The site on this DUF59 domain-containing protein posed a mixed chemical problem: a largely nonpolar helical surface, bordered by polar loops, lay beside an exposed strand edge rich in basic residues. An 87-residue minibinder had to accommodate both. All structures and binding effects described here came from computation, not from experiment.

Target sequence: MENIIQEKIDMVLDRIKDPQSGMTILQLGLVKKIRYVEKRRKLIVFFNRLGHCKACCAALNMVMLADFENAINEGLKAEFPQFSIAFTDSPNI

Starting binder sequence: DEELIEEYSEEARRIVEAFMDESVRGSILISILERLIRRYLRAARRIKNKESRKRLKRLIRLFIIILFYLNRGRRRRIEYEYEEEEN

In silico complex, binder last:
Amino acid sequence: MENIIQEKIDMVLDRIKDPQSGMTILQLGLVKKIRYVEKRRKLIVFFNRLGHCKACCAALNMVMLADFENAINEGLKAEFPQFSIAFTDSPNI
Amino acid sequence: DEELIEEYSEEARRIVEAFMDESVRGSILISILERLIRRYLRAARRIKNKESRKRLKRLIRLFIIILFYLNRGRRRRIEYEYEEEEN
Repeated sequence: MENIIQEKIDMVLDRIKDPQSGMTILQLGLVKKIRYVEKRRKLIVFFNRLGHCKACCAALNMVMLADFENAINEGLKAEFPQFSIAFTDSPNI
Repeated sequence: DEELIEEYSEEARRIVEAFMDESVRGSILISILERLIRRYLRAARRIKNKESRKRLKRLIRLFIIILFYLNRGRRRRIEYEYEEEEN
């Protein structure tokens, strides 16, 4: 069951491409973690941080992540229509 | 404004060439990219001309892509957490 969920999410992330590089979200490594909360019907997407460089993380938010949030939200909603999608770049806590 | 963006574009071209040619060690290139992103981000926040700001953001985006590529070995796998009830 968990493998099926992982495969569905991986498929969604692998078909969303960055127009500048041609790489998919999965290939770029933008997503660090997915938290699947079944009872609350929630998917929480954790983006990777660019090391300890705060300016780099701010730049990533400014130039890239907003566009991908929309695409990820649409793609995941299609596969999990009863789920809400949330995004964060917070550490695992 | 226009002169600054042209200078940054020329600089970015040289960075891309260094990346593509593998003429600079990856760890050194990462350090350079971090410094350039900081500087370009400050400039992007101050520039009021929409077209100039868009051009600068595109250069920053390119640096971000290169940074992800240089770090790709550490970020290949998504962690999956499955929760039935908690938080």

The starting design, the initial running best, laid its second and third helices against the target and paired its C-terminal strand with the exposed edge. Below, target residues are labelled as such; all others belong to the binder.

## Design 1

With I to V at position 60, I to F at 65 and E to I at 83, predicted binding decreased. On helix 3, the shorter V60 lost target V63, while F65 added contacts with target D18 and L28. In the strand, I83 kept its backbone pairing but could not form the salt bridge to target R35. These losses may have outweighed the added packing.

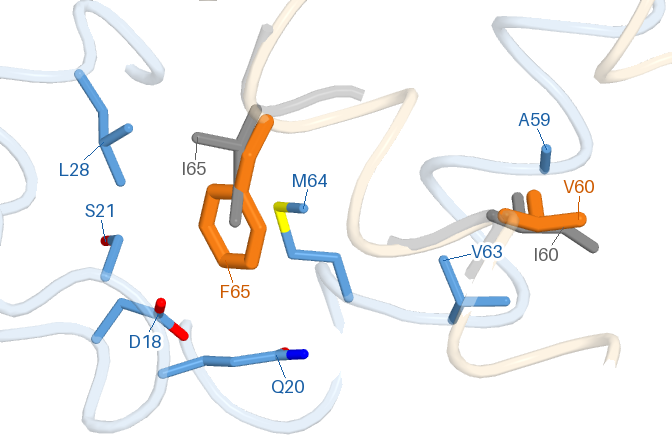
Changes I to F at 65 and I to V at 60 near target Q20, L28 and V63, with old side chains gray, new ones orange and target residues blue. Dashes in these pictures mark polar contacts in a single prediction; a bond that most other predictions lack is treated as absent in the text.

## Design 2

Changing I to F at position 37 and L to S at 62 appeared to hurt predicted binding severely. I37, on helix 2, had rested on target C56; F37 found no steady partner, and the binder shifted, losing neighboring contacts with target C53 and A55. The ring may have fitted poorly, whereas position 62 was peripheral with either residue.

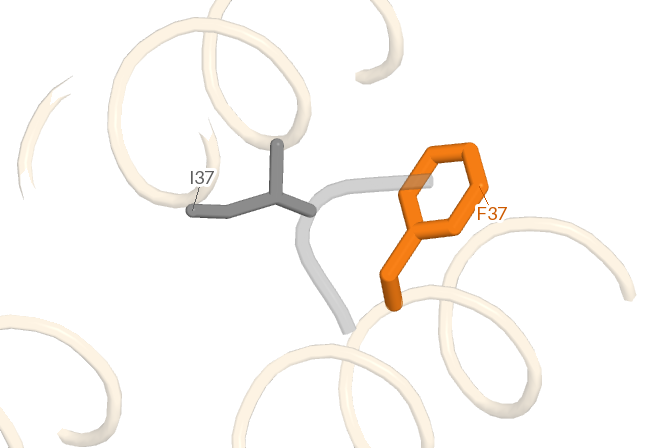
I to F at 37, with the old binder laid onto the new pose and no target residue close enough to draw.

## Design 3

Modelling I to S at position 65, R to E at 75 and N to W at 87 suggested poorer binding. S65 traded packing on target Q20, S21 and M64 for a hydrogen bond to target D18. E75 and W87 lost their predecessors' hydrogen bonds to target R49 and R40, so the new bond was apparently insufficient compensation.

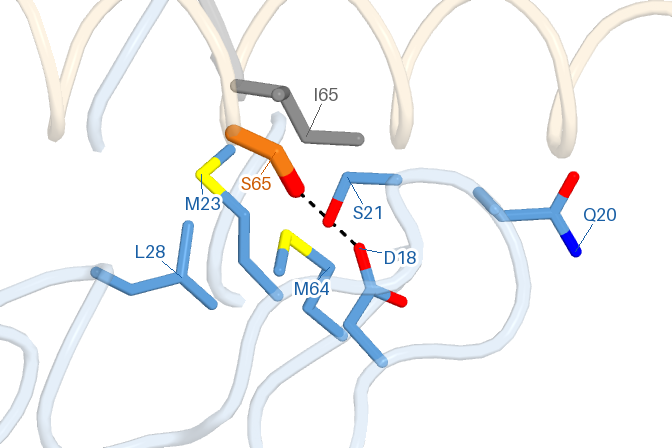
I to S at 65, near target D18, Q20, S21 and M64.

## Design 4

R to G at position 75 and I to E at 78 left predicted affinity about the same, and were not retained. G75 lost target N48 and R49, and E78 moved from target L26, V31 and K33 to Q27. These loop contacts seemed dispensable, or were offset by new Y80 packing on target D10 and L13.

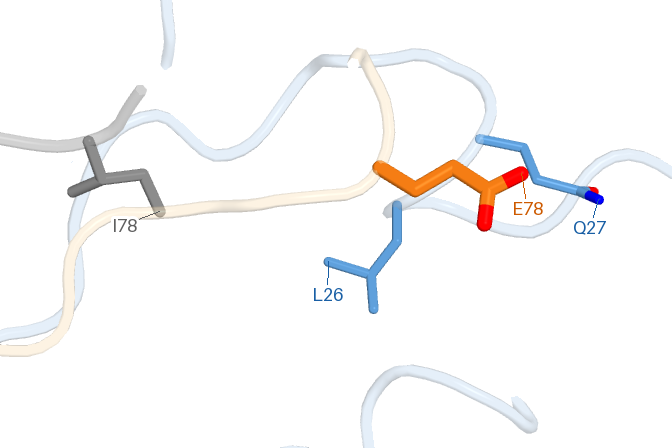
I to E at 78 near target L26 and Q27, with the old binder laid onto the new pose.

## Design 5

With I to M at position 64 and F to Y at 68, the design was predicted to bind far more weakly than the running best. No reliable pose emerged. Both original helix 3 residues had packed on target L50 and L60, a nonpolar surface that might suit neither a longer chain nor an added hydroxyl.

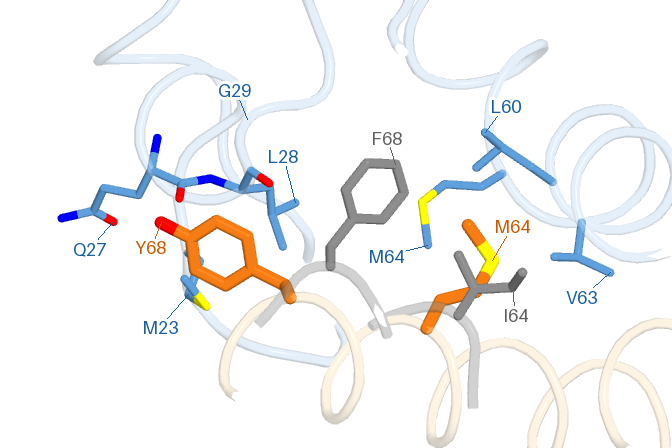
F to Y at 68 and I to M at 64, laid onto the earlier pose near target L28, G29, L60 and M64.

## Design 6

With I to L at position 60 and E to V at 84, predicted binding increased. L60 preserved the packing on target V63. E84 had sat near the like-charged target E38, so removing its charge plausibly relieved repulsion, although V84 also lost the backbone pairing with target K39. Both changes entered the running best.

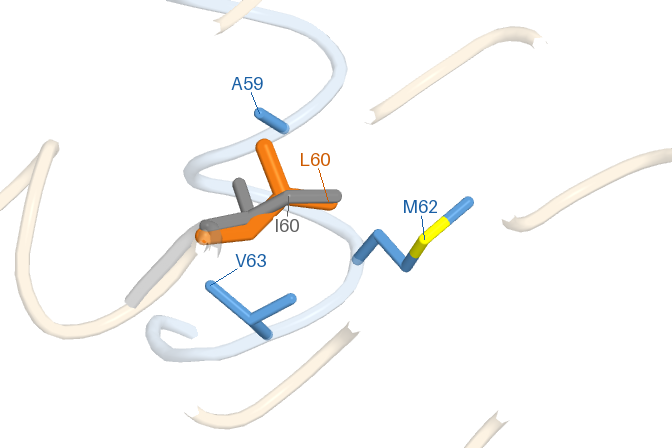
I to L at 60, near target A59, M62 and V63.

## Design 7

Changing R to E at position 38, R to L at 77 and E to R at 81 appeared to help predicted binding. E38 still touched target A55, and L77 packed on target G29 and N48, where R77 had only grazed target K32. R81 gave up salt bridges to target K33 and R35, but paired with the target backbone at K32 and I34, as E79 originally had. The strand had thus slid by two residues, which may have repaid placing R81 near the like-charged target K33. All three changes were carried forward.

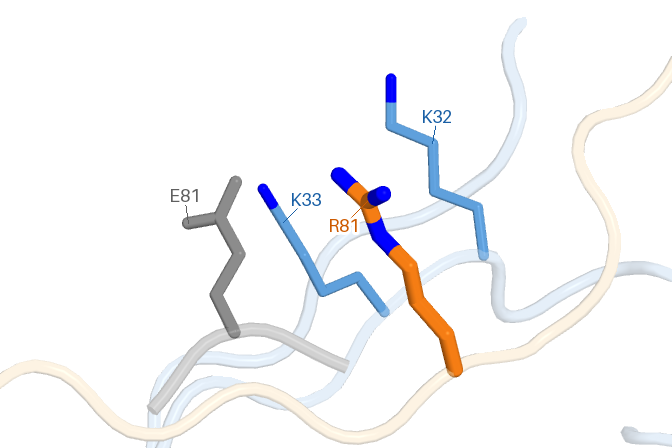
E to R at 81 near target K32 and K33, with the old binder laid onto the new pose.

## Design 8

Modelling I to E at position 64, L to A at 67 and R to I at 72 suggested much poorer binding. The complex could not be placed confidently. I64 had covered target C56, A59, L60 and M64, where burying a carboxylate would probably be costly. L67 packing on target L50 and R72 hydrogen bonds to the target L26 and Q27 backbone were also at stake.

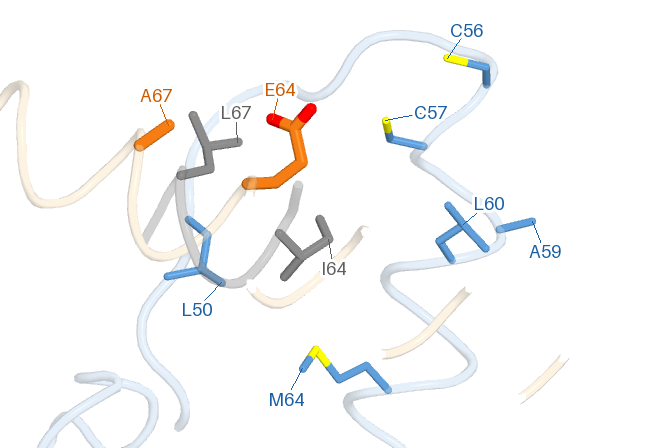
I to E at 64 and L to A at 67, near target L50, C56, L60 and M64.

## Design 9

E to K at position 79, Y to H at 82 and E to K at 85 produced no clear change in predicted affinity, and were not kept. Position 79 remained marginal. H82 retained packing on target Q6 and I9 and hydrogen-bonded to target D10. K85 replaced a salt bridge to target R35 with like-charge proximity, but extended backbone pairing may have compensated.

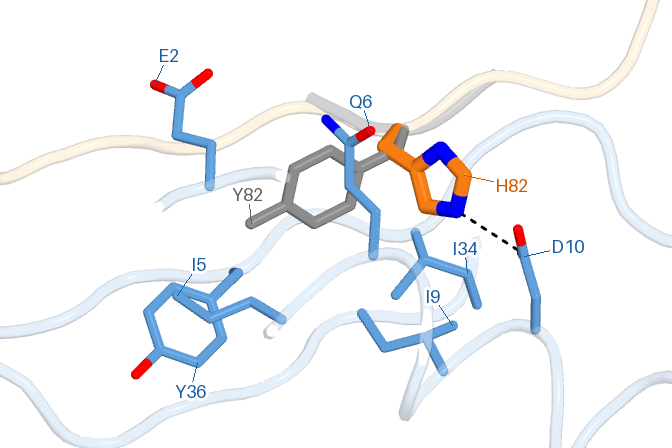
Y to H at 82, near target Q6, I9, D10 and Y36.

## Design 10

With E to I at position 38, R to L at 61 and F to D at 68, the design was expected to bind far more weakly than the running best. Its pose was unresolved. Leucine could not reproduce the salt bridges from R61, on helix 3, to target D18 and D67, and aspartate would bring charge to the leucines that F68 had covered. Either could have outweighed the change beside target A55.

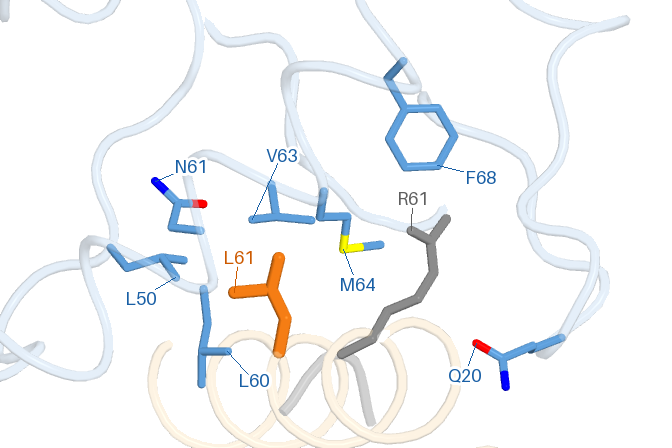
R to L at 61, near target Q20, V63 and M64.

## Design 11

With R to A at position 61 and E to V at 85, predicted binding fell sharply. A61 packed on target L60 and M64 but formed no salt bridges, and the binder shifted, pulling helix 2 off target C53 and C56. V85 also lost a salt bridge, to target R35, but design 9 had tolerated that loss, making R61 the likelier cause.

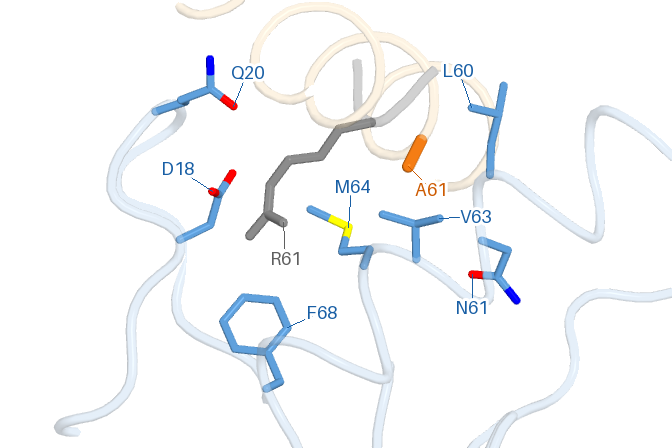
R to A at 61, near target D18, L60 and M64.

## Design 12

Changing F to S at position 68 and Y to V at 82 appeared very harmful to predicted binding. No dependable complex was obtained. F68 had covered target L30, L50 and L60, and Y82 had lain against target I5, Q6, I9 and Y36. The smaller replacements presumably left both surfaces underfilled.

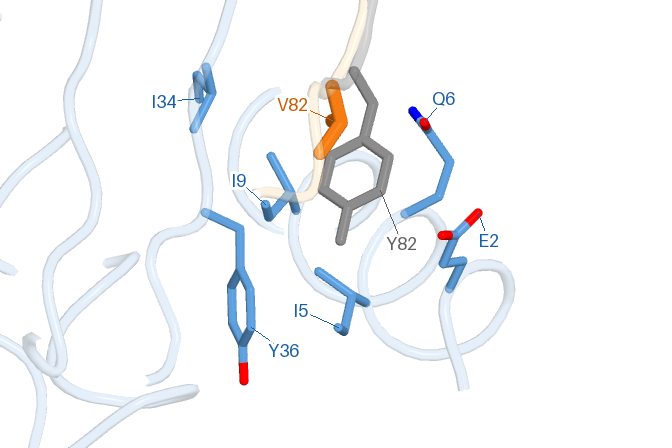
Y to V at 82, near target I5, I9 and Y36.

## Design 13

Modelling I to G at position 64 and Y to L at 82 suggested much poorer binding. The binding mode was uncertain. Glycine removed the side chain facing target L60 and M64 and could have destabilized helix 3. Leucine lacked the flat ring that both tyrosine and histidine had offered target Q6 and I9.

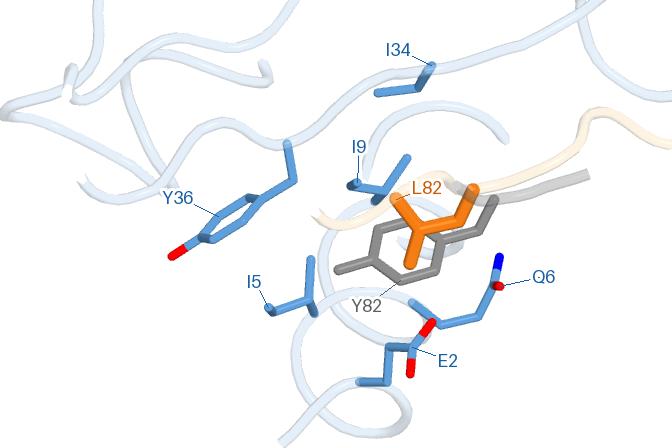
Y to L at 82, near target Q6, I9 and Y36.

## Design 14

I to V at position 64 and I to A at 65 gave a gain in predicted affinity. V64 kept target A59, L60 and M64, while A65 only brushed target S21, L28 and M64. New contacts formed from F19 to target M23, L60 to target A59 and L62 to target S21, suggesting that smaller nonpolar side chains let the helices settle more snugly. This design became the running best.

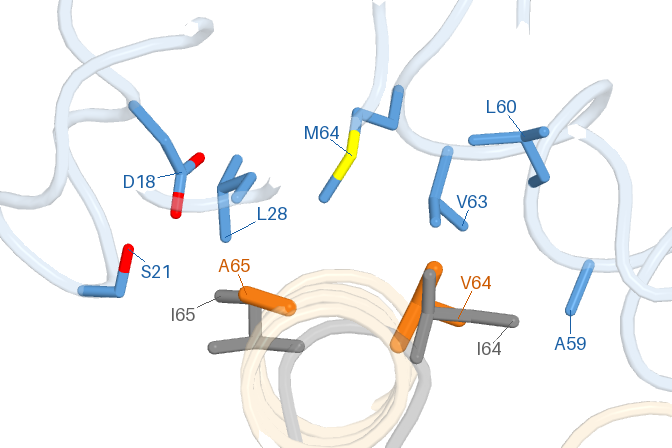
I to V at 64 and I to A at 65, near target S21, L28, L60 and M64.

## Design 15

With I to E at position 37, R to T at 58 and F to L at 68, the design was predicted to bind far more weakly than the running best. It lacked a credible pose. I37 had packed on target A55 and C56, an unpromising place for a charge, and R58 on target Q20. Leucine kept position 68 nonpolar but may have covered target L30, L50 and L60 less fully.

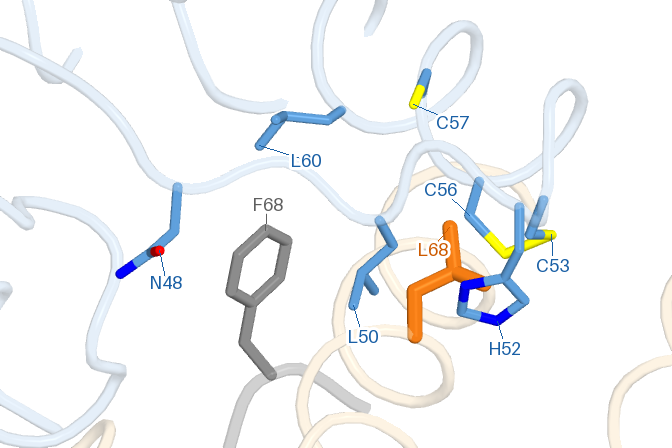
F to L at 68, laid onto the earlier pose near target N48, L50 and L60.

## Design 16

With L to Y at position 60 and E to D at 79, predicted binding dropped steeply. The model settled on no trustworthy arrangement. L60 had fitted against target A59 and V63, where tyrosine was probably too bulky. Loop residue E79, which had scarcely reached target K32, seemed the less likely cause.

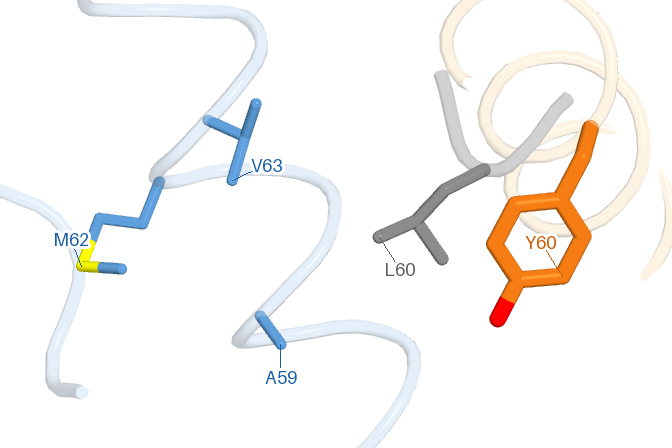
L to Y at 60, near target A59, M62 and V63.

## Design 17

Changing V to S at position 64, R to N at 72 and E to D at 83 appeared to weaken predicted binding greatly. Docking was indeterminate. Serine would put a hydroxyl against nonpolar target A59, L60 and M64. The shorter N72 and D83 might also have failed to reach their predecessors' partners, the target Q27 backbone and target K33 and R35, respectively.

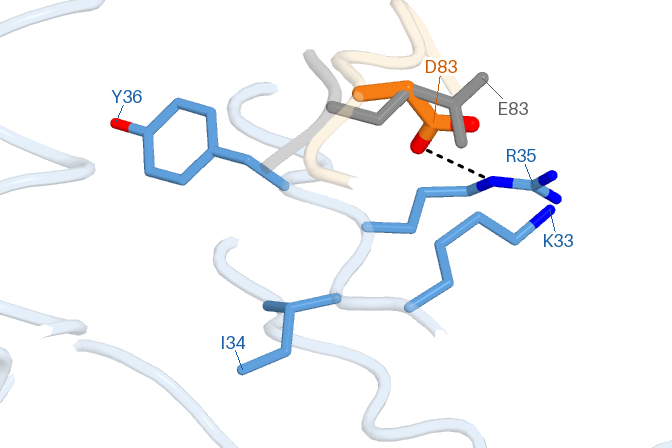
E to D at 83, near target K33 and R35.

## Design 18

Modelling R to I at position 61 and E to Q at 85 suggested much poorer binding. No convincing pose remained. The changes removed the charges that had paired with target D18 and D67 and with target R35 and R40. As with leucine and alanine, a nonpolar residue at 61 apparently could not replace arginine.

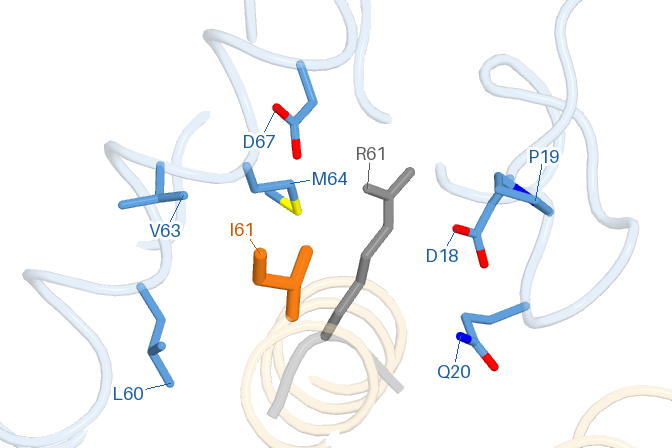
R to I at 61, near target D18, Q20 and D67.

## Design 19

K to R at position 57 and E to N at 83 brought a large loss in predicted affinity. On helix 3, R57 kept its packing on target M62 and V63 and added a hydrogen bond to the target M62 backbone. N83 lost the salt bridges to target K33 and R35 and the backbone pairing with target I34, so weakened strand attachment was the more plausible explanation.

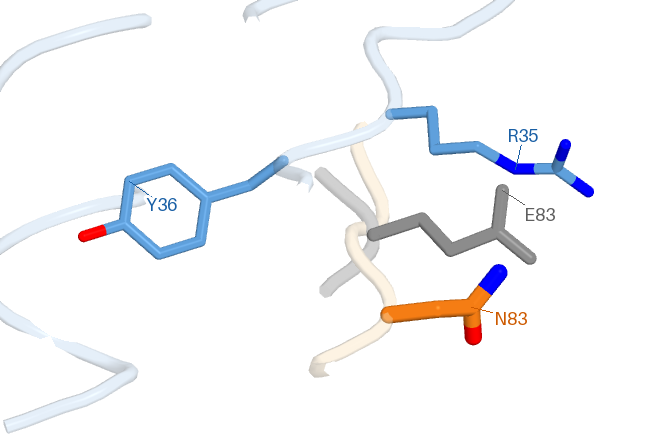
E to N at 83 near target R35 and Y36, with the old binder laid onto the new pose.

## What the predictions favored

Design 14, which also carried the changes from designs 6 and 7, was the best overall. It had a confidently modelled interface and was predicted to bind far better than the start.

Final binder sequence: DEELIEEYSEEARRIVEAFMDESVRGSILISILERLIERYLRAARRIKNKESRKRLKRLLRLFVAILFYLNRGRRRLIEYRYEVEEN

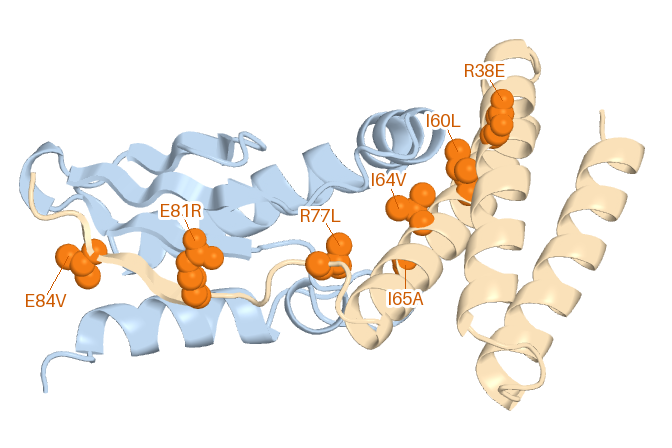
The final complex, with the target pale blue, the binder pale orange and side chains that differ from the start shown as orange spheres.

Because changes were always combined, individual preferences remained inferences. On the target's nonpolar surface, the predictions favored closely fitted side chains: isoleucine at 37 against target A55 and C56, leucine at 60 against target A59 and V63, valine or isoleucine at 64 against target L60 and M64, and phenylalanine at 68 over target L30, L50 and L60. Alanine sufficed at 65. At the polar border, they favored arginine at 61, bridging target D18 and D67.

Along the strand, they favored backbone pairing with target K32, I34 and Y36, glutamate at 83 facing target K33 and R35, and tyrosine or histidine at 82 against target Q6 and I9. They disfavored added bulk at 37 or 60, polar residues or glycine at 64, any tested replacement of R61, F68 or E83, and possibly an acidic side chain beside target E38.